# Side-chain changes in a nanobody against UPF0235 protein C0605_12110

A proline on a strand near the N terminus is the landmark of this site on the target, UPF0235 protein C0605_12110 from Alphaproteobacteria. The binder is a nanobody (VHH). All structures are computer models, and all effects on binding are predicted from them rather than measured.

Target sequence: MTGWCQPDQDGIRLTVRLTPNAARDMIEGEAELADGTRVLKARVRAVPEKGRANKALIKLLARTFGQAPSRVSVVKGTTARKKTMHIKGDPAELMKRAGSLPS

Starting nanobody: QVQLQESGGGLVQPGGSLRLSCAASGFPLSDGVMSWVRQAPGEGREWVSSIILSTDRIYYADSVKGRFTIARDNVKNTLYLLMDSLKSDDTAVYYCARFYYNSDGGLTSYWGQGTQVTVSS

Structure prediction before any mutation:
Amino acid sequence: MTGWCQPDQDGIRLTVRLTPNAARDMIEGEAELADGTRVLKARVRAVPEKGRANKALIKLLARTFGQAPSRVSVVKGTTARKKTMHIKGDPAELMKRAGSLPS
Amino acid sequence: QVQLQESGGGLVQPGGSLRLSCAASGFPLSDGVMSWVRQAPGEGREWVSSIILSTDRIYYADSVKGRFTIARDNVKNTLYLLMDSLKSDDTAVYYCARFYYNSDGGLTSYWGQGTQVTVSS
């Protein structure tokens, strides 16, 4: 927990490395990239075209954090595999949920 | 170069109080997020408290709310965690961490070495 996620106004901000066009939608856990950046790795079946992978990621994160999809958004990296995401909600509850994910 | 050094840990009885300090150097306490995170033996790291430095918004984990207070002193460039009503479950190594958003939108983190807090009767 912690290197990829922190409280932000009205929720949490997190860094995700997304693998699109995968065999299934899943959260893989915390990873460190070659540049030392820590991310939450995720994979989705959706192809990376026309925002489809981003929409699938939004749904996956919403389910994982117990929030409606409308509370999840891409802050930066719309076309990149490394994305900054925001999840609206109670920051304390969301940070607790982040701590229970695979590492 | 960013450096964080925690101090103020120790042995304390249940119901006691302790103040942890995190001396920061290499950056001003003016932007980003500062957090306290703890790790008990054999367990994962648990988020304790955060302050968003630009807005002074403060958040606590439910397990410490009402008992712990995060504070900062910009003159000394130091973050504090004031811990009251300590319980045996609070026993852990406590880490201070700084997070800031780099130009590509990702979070960069810096961690101190930690300070041990032991609560036992």

Numbering is sequential along each chain and follows no antibody scheme. Initially, binder Trp47, Ser50 and Tyr59 surround target Pro7, binder Ser35 and Phe99 meet target Gln6, and CDR3 reaches target Cys5, Arg13, Lys82 and Thr84. Each step modifies the working design, the best so far.

## 1. D104Q

Asp104 in CDR3 forms a salt bridge with target Lys82. D104Q takes predicted binding down relative to the working design and is discarded. Gln104 only grazes target Asp35, Lys76 and Lys82, and binder Phe99 leaves target Gln6. A neutral amide probably cannot replace the charge pair.

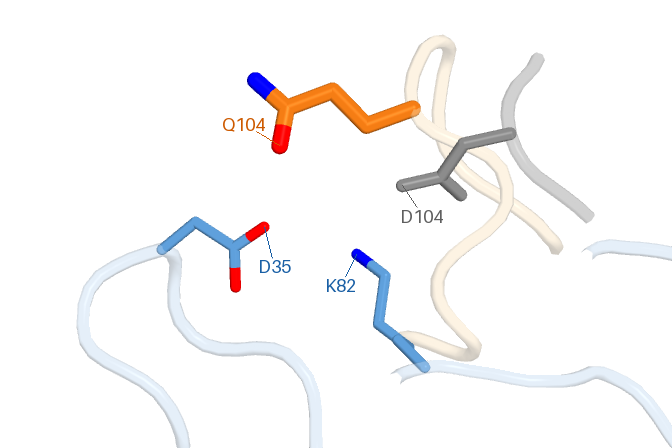
D104Q near target Asp35 and Lys82, with the old side chain gray, the new one orange and target residues blue. Dashes in these pictures mark polar contacts in a single prediction; some don't hold up in repeat predictions, and the text doesn't count them.

## 2. Y59N

Tyr59 in CDR2 rests against target Pro7 and Pro91. The complex bearing Y59N is predicted to be looser, so tyrosine stays. The variant cannot be placed reliably, perhaps because asparagine lacks the aromatic face that suits proline rings.

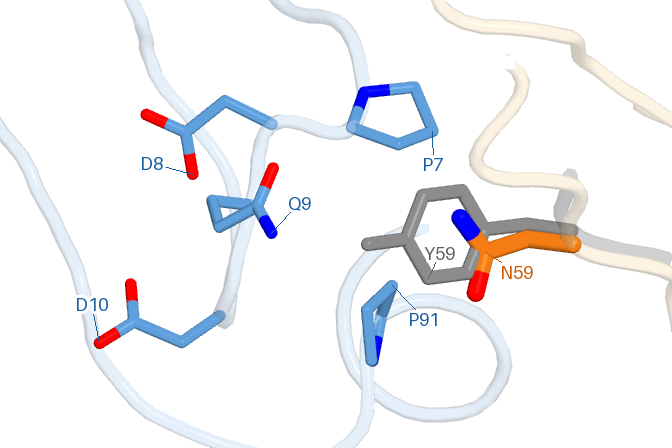
Y59N with target Pro7, Asp8, Gln9, Asp10 and Pro91.

## 3. S50Y

Ser50 in CDR2 lies against target Pro7. Under S50Y, predicted binding is far worse, and the change is dropped. No dependable pose emerges. There is probably too little room beside the proline for another ring.

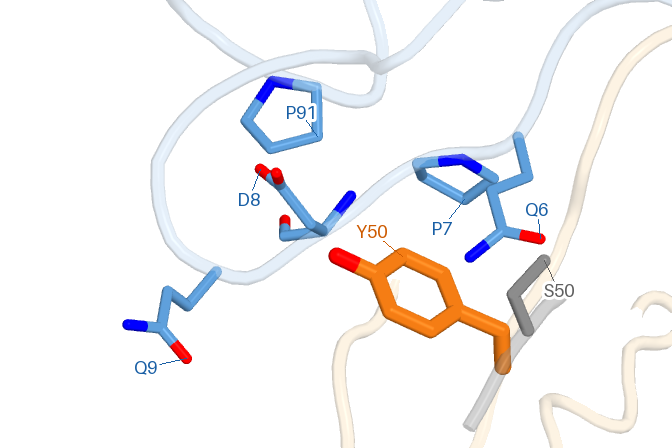
S50Y with target Gln6, Pro7, Asp8, Gln9 and Pro91.

## 4. R57K

Arg57 in CDR2 has no stable target contact at this stage. The prediction for R57K is essentially no change, and arginine remains. Lysine preserves the positive charge and likewise finds no lasting partner.

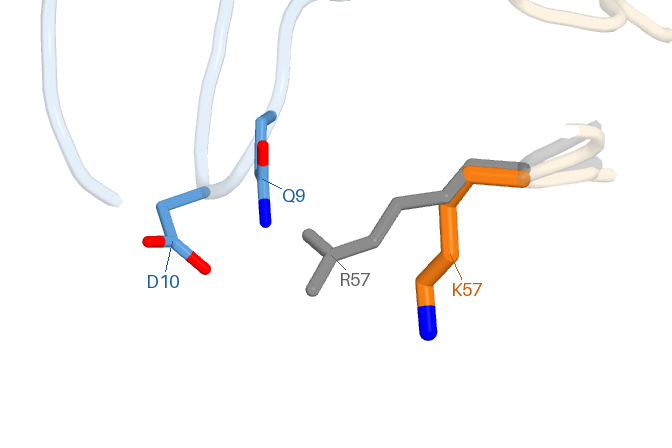
R57K with target Gln9 and Asp10.

## 5. S109A

Ser109 in CDR3 makes no persistent contact with the target. S109A leaves computed binding about flat and is not kept. Alanine is equally unengaged, suggesting that the hydroxyl contributes little.

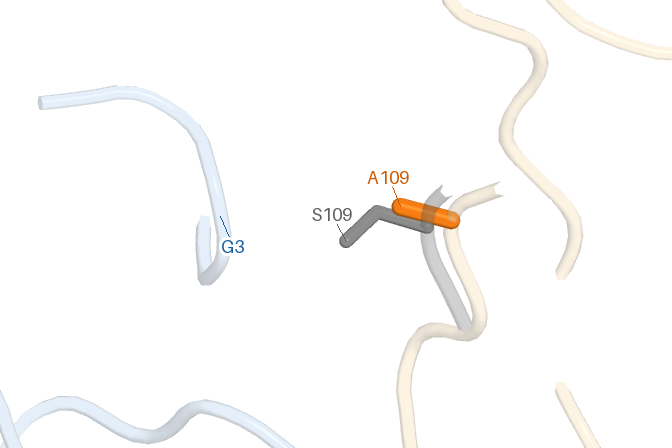
S109A with target Gly3.

## 6. T108V

Thr108 in CDR3 has no regular partner on the target. The complex bearing T108V is predicted to be tighter, and this becomes the working design. Val108 only brushes target Thr37. Elsewhere, binder Val37 meets target Met1 and binder Tyr59 hydrogen-bonds to the backbone of target Gln9, although binder Ile52 leaves target Asp8 and binder Asp62 approaches the like-charged target Asp90. The gain may come from these scattered adjustments, since the valine's own contact explains little.

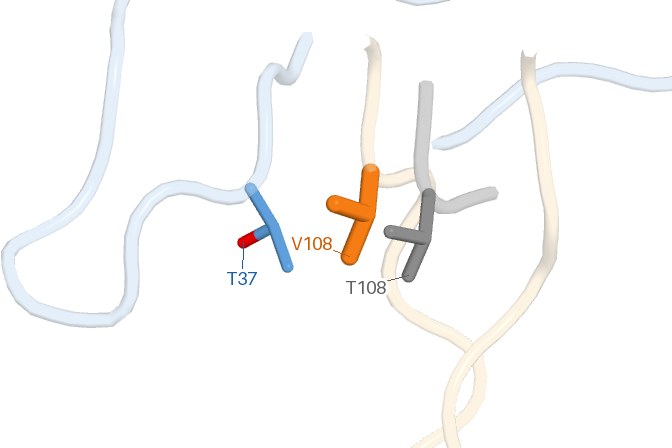
T108V with target Thr37.

## 7. I52M

Ile52 in CDR2 now just skims target Pro7. Under I52M, modelled binding is essentially unaffected, so isoleucine stays. Met52 lightly touches target Pro7 and Asp8, and binder Tyr59 settles against that aspartate. Position 52 appears peripheral with either hydrophobic side chain.

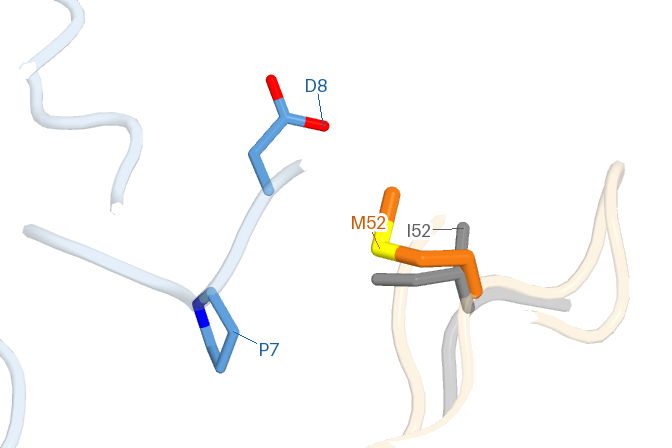
I52M with target Pro7 and Asp8.

## 8. Y101D/L107Q

In CDR3, Tyr101 lies against target Arg13 and hydrogen-bonds to its backbone. Binder Leu107 covers target Trp4 and Cys5 and shares a backbone hydrogen bond with target Arg38. The prediction for Y101D/L107Q is worse binding, and neither change is kept.

Asp101 forms a salt bridge with target Arg13, and Gln107 hydrogen-bonds to target Thr15. However, the pose shifts and binder Ser35 loses its bond to target Gln6. The new polar contacts seem not to repay the lost packing, though the two changes cannot be judged separately.

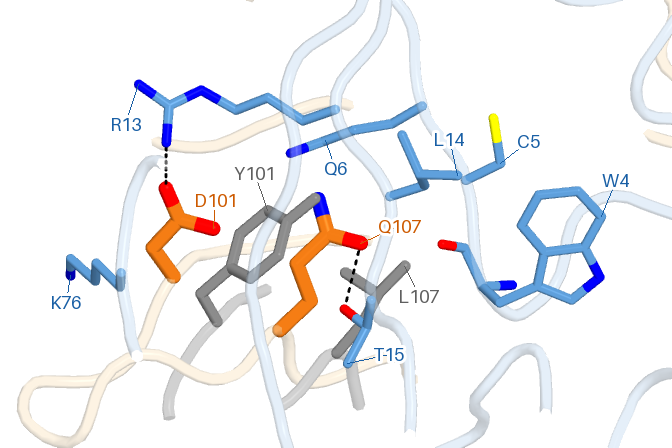
Y101D/L107Q with target residues including Trp4, Cys5, Arg13 and Thr15.

## 9. Y101W

Binder Tyr101 engages target Arg13 through packing and a hydrogen bond. Y101W sends predicted binding sharply up and is carried forward. Trp101 gives up the hydrogen bond but spreads across target Arg13, Leu14 and Thr84. The larger indole probably covers this strand surface more fully.

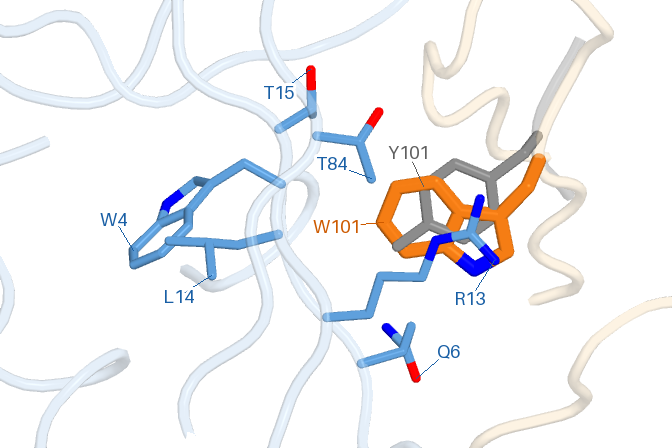
Y101W with target residues including Arg13, Leu14 and Thr84.

## 10. V33W/Y59K

Val33 in CDR1 grazes target Gln6, while binder Tyr59 contacts target Pro7, Pro91 and the Gln9 backbone. The complex bearing V33W/Y59K is predicted to be far looser, and the pair is discarded. Its arrangement is uncertain. Crowding by tryptophan and loss of the tyrosine ring are both plausible causes, the latter consistent with step 2.

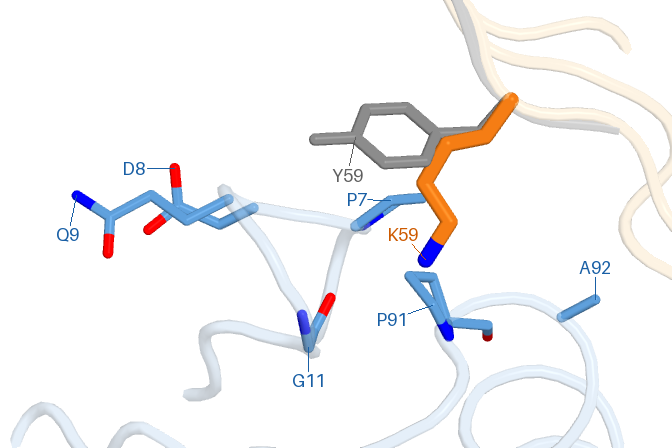
Y59K, with the variant laid onto the earlier design's pose, near target residues including Pro7, Gln9 and Pro91.

## 11. S30N/T55S

Neither Ser30 in CDR1 nor Thr55 in CDR2 consistently touches the target. Under S30N/T55S, expected binding is about the same, and the pair is not adopted. Both replacements also stay unengaged, which probably explains the indifference.

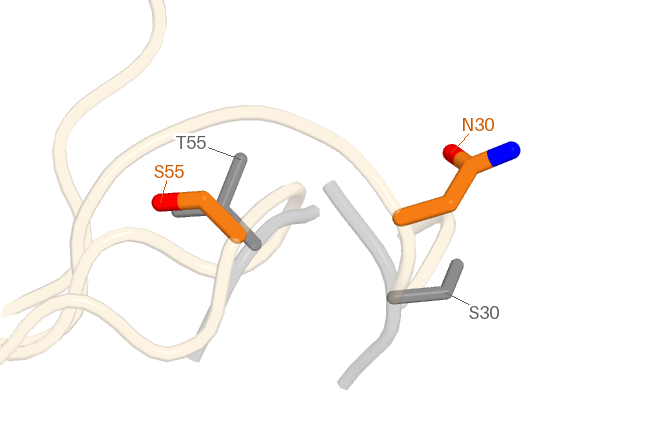
S30N/T55S, with no target residue close enough to be drawn.

## 12. P28T/V33T

In CDR1, Pro28 has no lasting target contact and Val33 only brushes target Gln6. The prediction for P28T/V33T is better binding, and both changes enter the working design. Thr28 remains unengaged and Thr33 keeps the same marginal touch. The contacts do not explain the gain, and neither change can be credited alone.

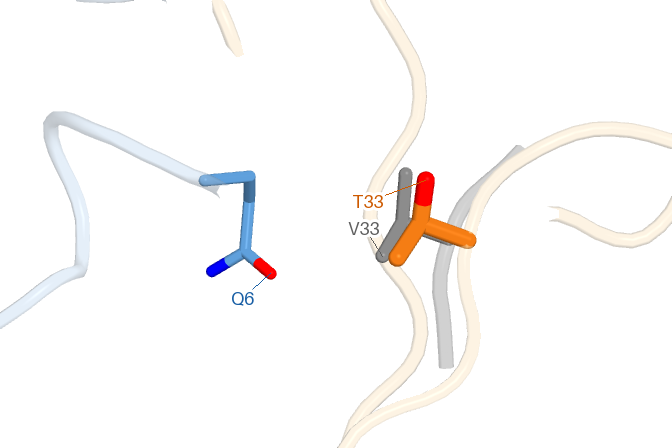
V33T with target Gln6.

## 13. F99I/G105L

In CDR3, Phe99 rests on target Gln6, and the Gly105 backbone hydrogen-bonds to target Thr84. F99I/G105L takes predicted binding steeply down and is dropped. The variant has no well-defined pose. Losing the flat ring, adding bulk at the glycine, or both could be responsible.

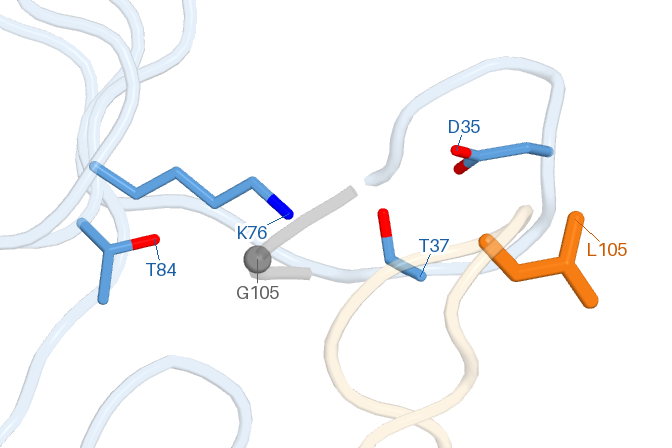
G105L, with the variant laid onto the earlier design's pose, near target Asp35, Thr37, Lys76 and Thr84.

## 14. G105D

Binder Gly105 holds target Thr84 through its backbone. The complex bearing G105D is predicted to be looser, so glycine stays. Asp105 keeps that bond and adds salt bridges to target Arg13 and Lys76. However, binder Trp101 loses its packing against target Thr84, and binder Ser103 loses its backbone bond to target Lys76. A side chain here seems to disturb the loop, even when its charge suits the target.

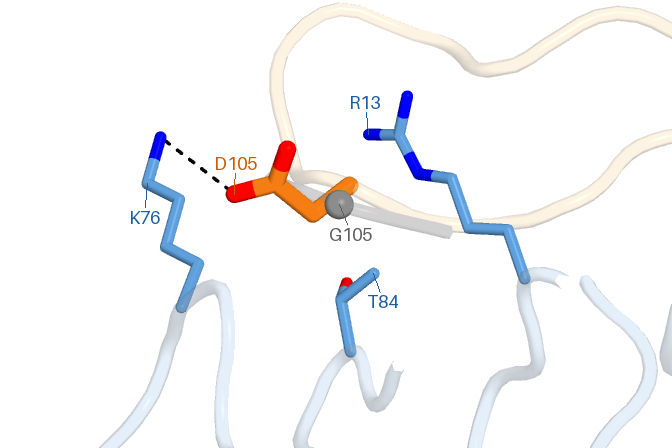
G105D with target Arg13, Lys76 and Thr84.

## 15. R57S/G106N

By now, binder Arg57 lies along target Gln9, hydrogen-bonds to its backbone and forms a salt bridge with target Asp10. Gly106 in CDR3 skims target Thr15 and Lys82. Under R57S/G106N, predicted binding is far worse, and neither change is kept.

Asn106 meets target Thr37 and hydrogen-bonds to target Lys82, but Ser57 finds no stable partner. Binder Ser50 also loses its bond to target Gln6, and binder Tyr59 its contacts with target Asp8 and Gln9. A weakened CDR2 grip is a plausible cause, although the asparagine may contribute.

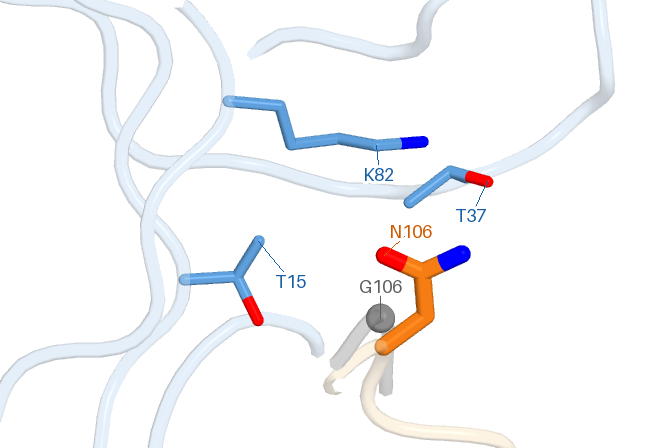
G106N with target Thr15, Thr37 and Lys82.

## 16. G105Y

Binder Gly105 again begins with its backbone bond to target Thr84. The prediction for G105Y is worse binding, and the change is discarded. Tyr105 leans on target Asp35 and Thr37, and its backbone bonds to target Lys82 instead. As with aspartate, the new contacts apparently fail to make up for the arrangement that glycine allows.

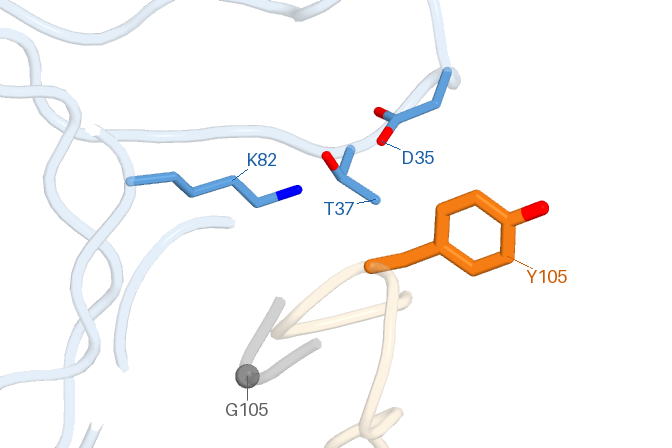
G105Y, with the old binder laid onto the new pose, near target Asp35, Thr37 and Lys82.

## 17. W101Q

Binder Trp101 spans target Arg13, Leu14 and Thr84. W101Q brings computed binding far down, so tryptophan stays. Gln101 scarcely reaches target Arg13 and Thr84, the pose shifts, and CDR2 loses its salt bridge to target Asp10 and packing against target Asp8. The broad ring therefore seems to help position the whole nanobody.

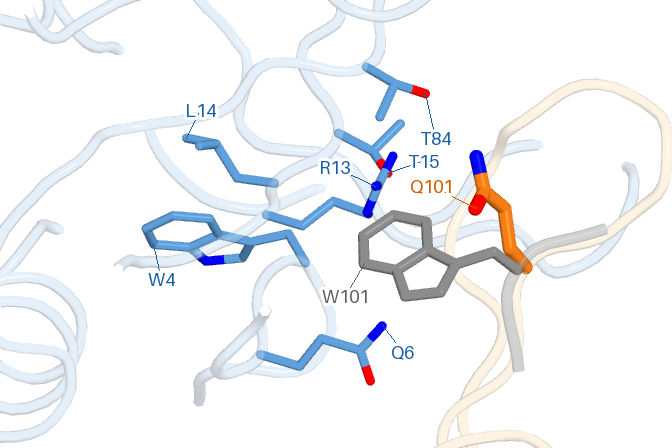
W101Q with target residues including Arg13, Leu14 and Thr84.

## 18. V108H

Binder Val108 lightly touches target Thr37. The complex bearing V108H is predicted to be about as tight as with the working design, and valine remains. His108 lies against target Gly36 and Thr37 and hydrogen-bonds to the latter. Binder Asp104 pairs with target Lys82, while binder Leu107 trades packing against target Gln6 for backbone bonds to target Thr15 and Arg38. Why these additions bring no net gain is unclear.

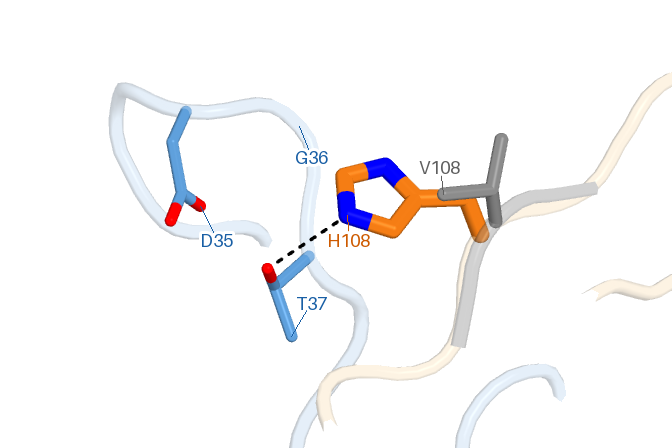
V108H with target Asp35, Gly36 and Thr37.

## The final design and what the target wants

The best design overall dates from step 12 and carries P28T/V33T/Y101W/T108V. It is predicted to bind far better than the starting nanobody, with a confidently modelled interface.

Final nanobody: QVQLQESGGGLVQPGGSLRLSCAASGFTLSDGTMSWVRQAPGEGREWVSSIILSTDRIYYADSVKGRFTIARDNVKNTLYLLMDSLKSDDTAVYYCARFYWNSDGGLVSYWGQGTQVTVSS

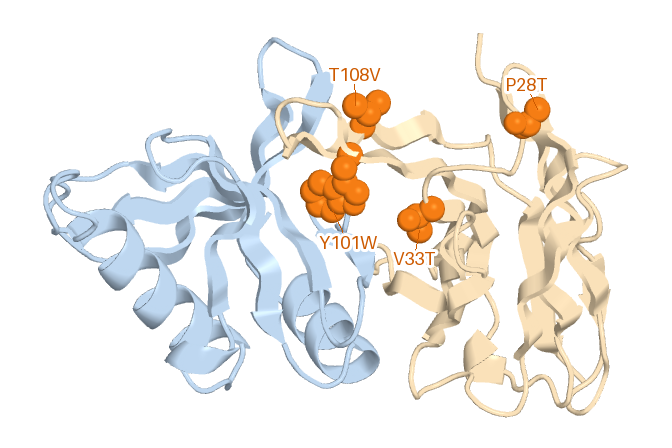
The final complex, with the target pale blue, the binder pale orange and the side chains that differ from the start as orange spheres.

Around target Pro7, the predictions favor an aromatic ring at binder position 59 and a small side chain at 50. Binder Arg57 extends this patch to target Gln9 and Asp10, so a long, positive side chain appears suitable there. Binder Trp47, against target Pro7, Ala92 and Met95, and binder Ser35, bonded to target Gln6, also form part of the interface but are never varied.

In CDR3, the predictions favor tryptophan at 101 over target Arg13, Leu14 and Thr84, the source of the largest single gain. They also favor glycine at 105, aspartate over glutamine at 104, and valine or histidine over threonine at 108. Binder Phe99 and Leu107 supply hydrophobic packing, though each is changed only as part of a pair. In CDR1, Thr28 and Thr33 are favored together, for no evident reason.

The predictions argue against bulk at binder position 50, any tested side chain at 105, and smaller polar replacements for the rings at 59 and 101. They also discourage adding salt bridges or hydrogen bonds at the expense of existing packing.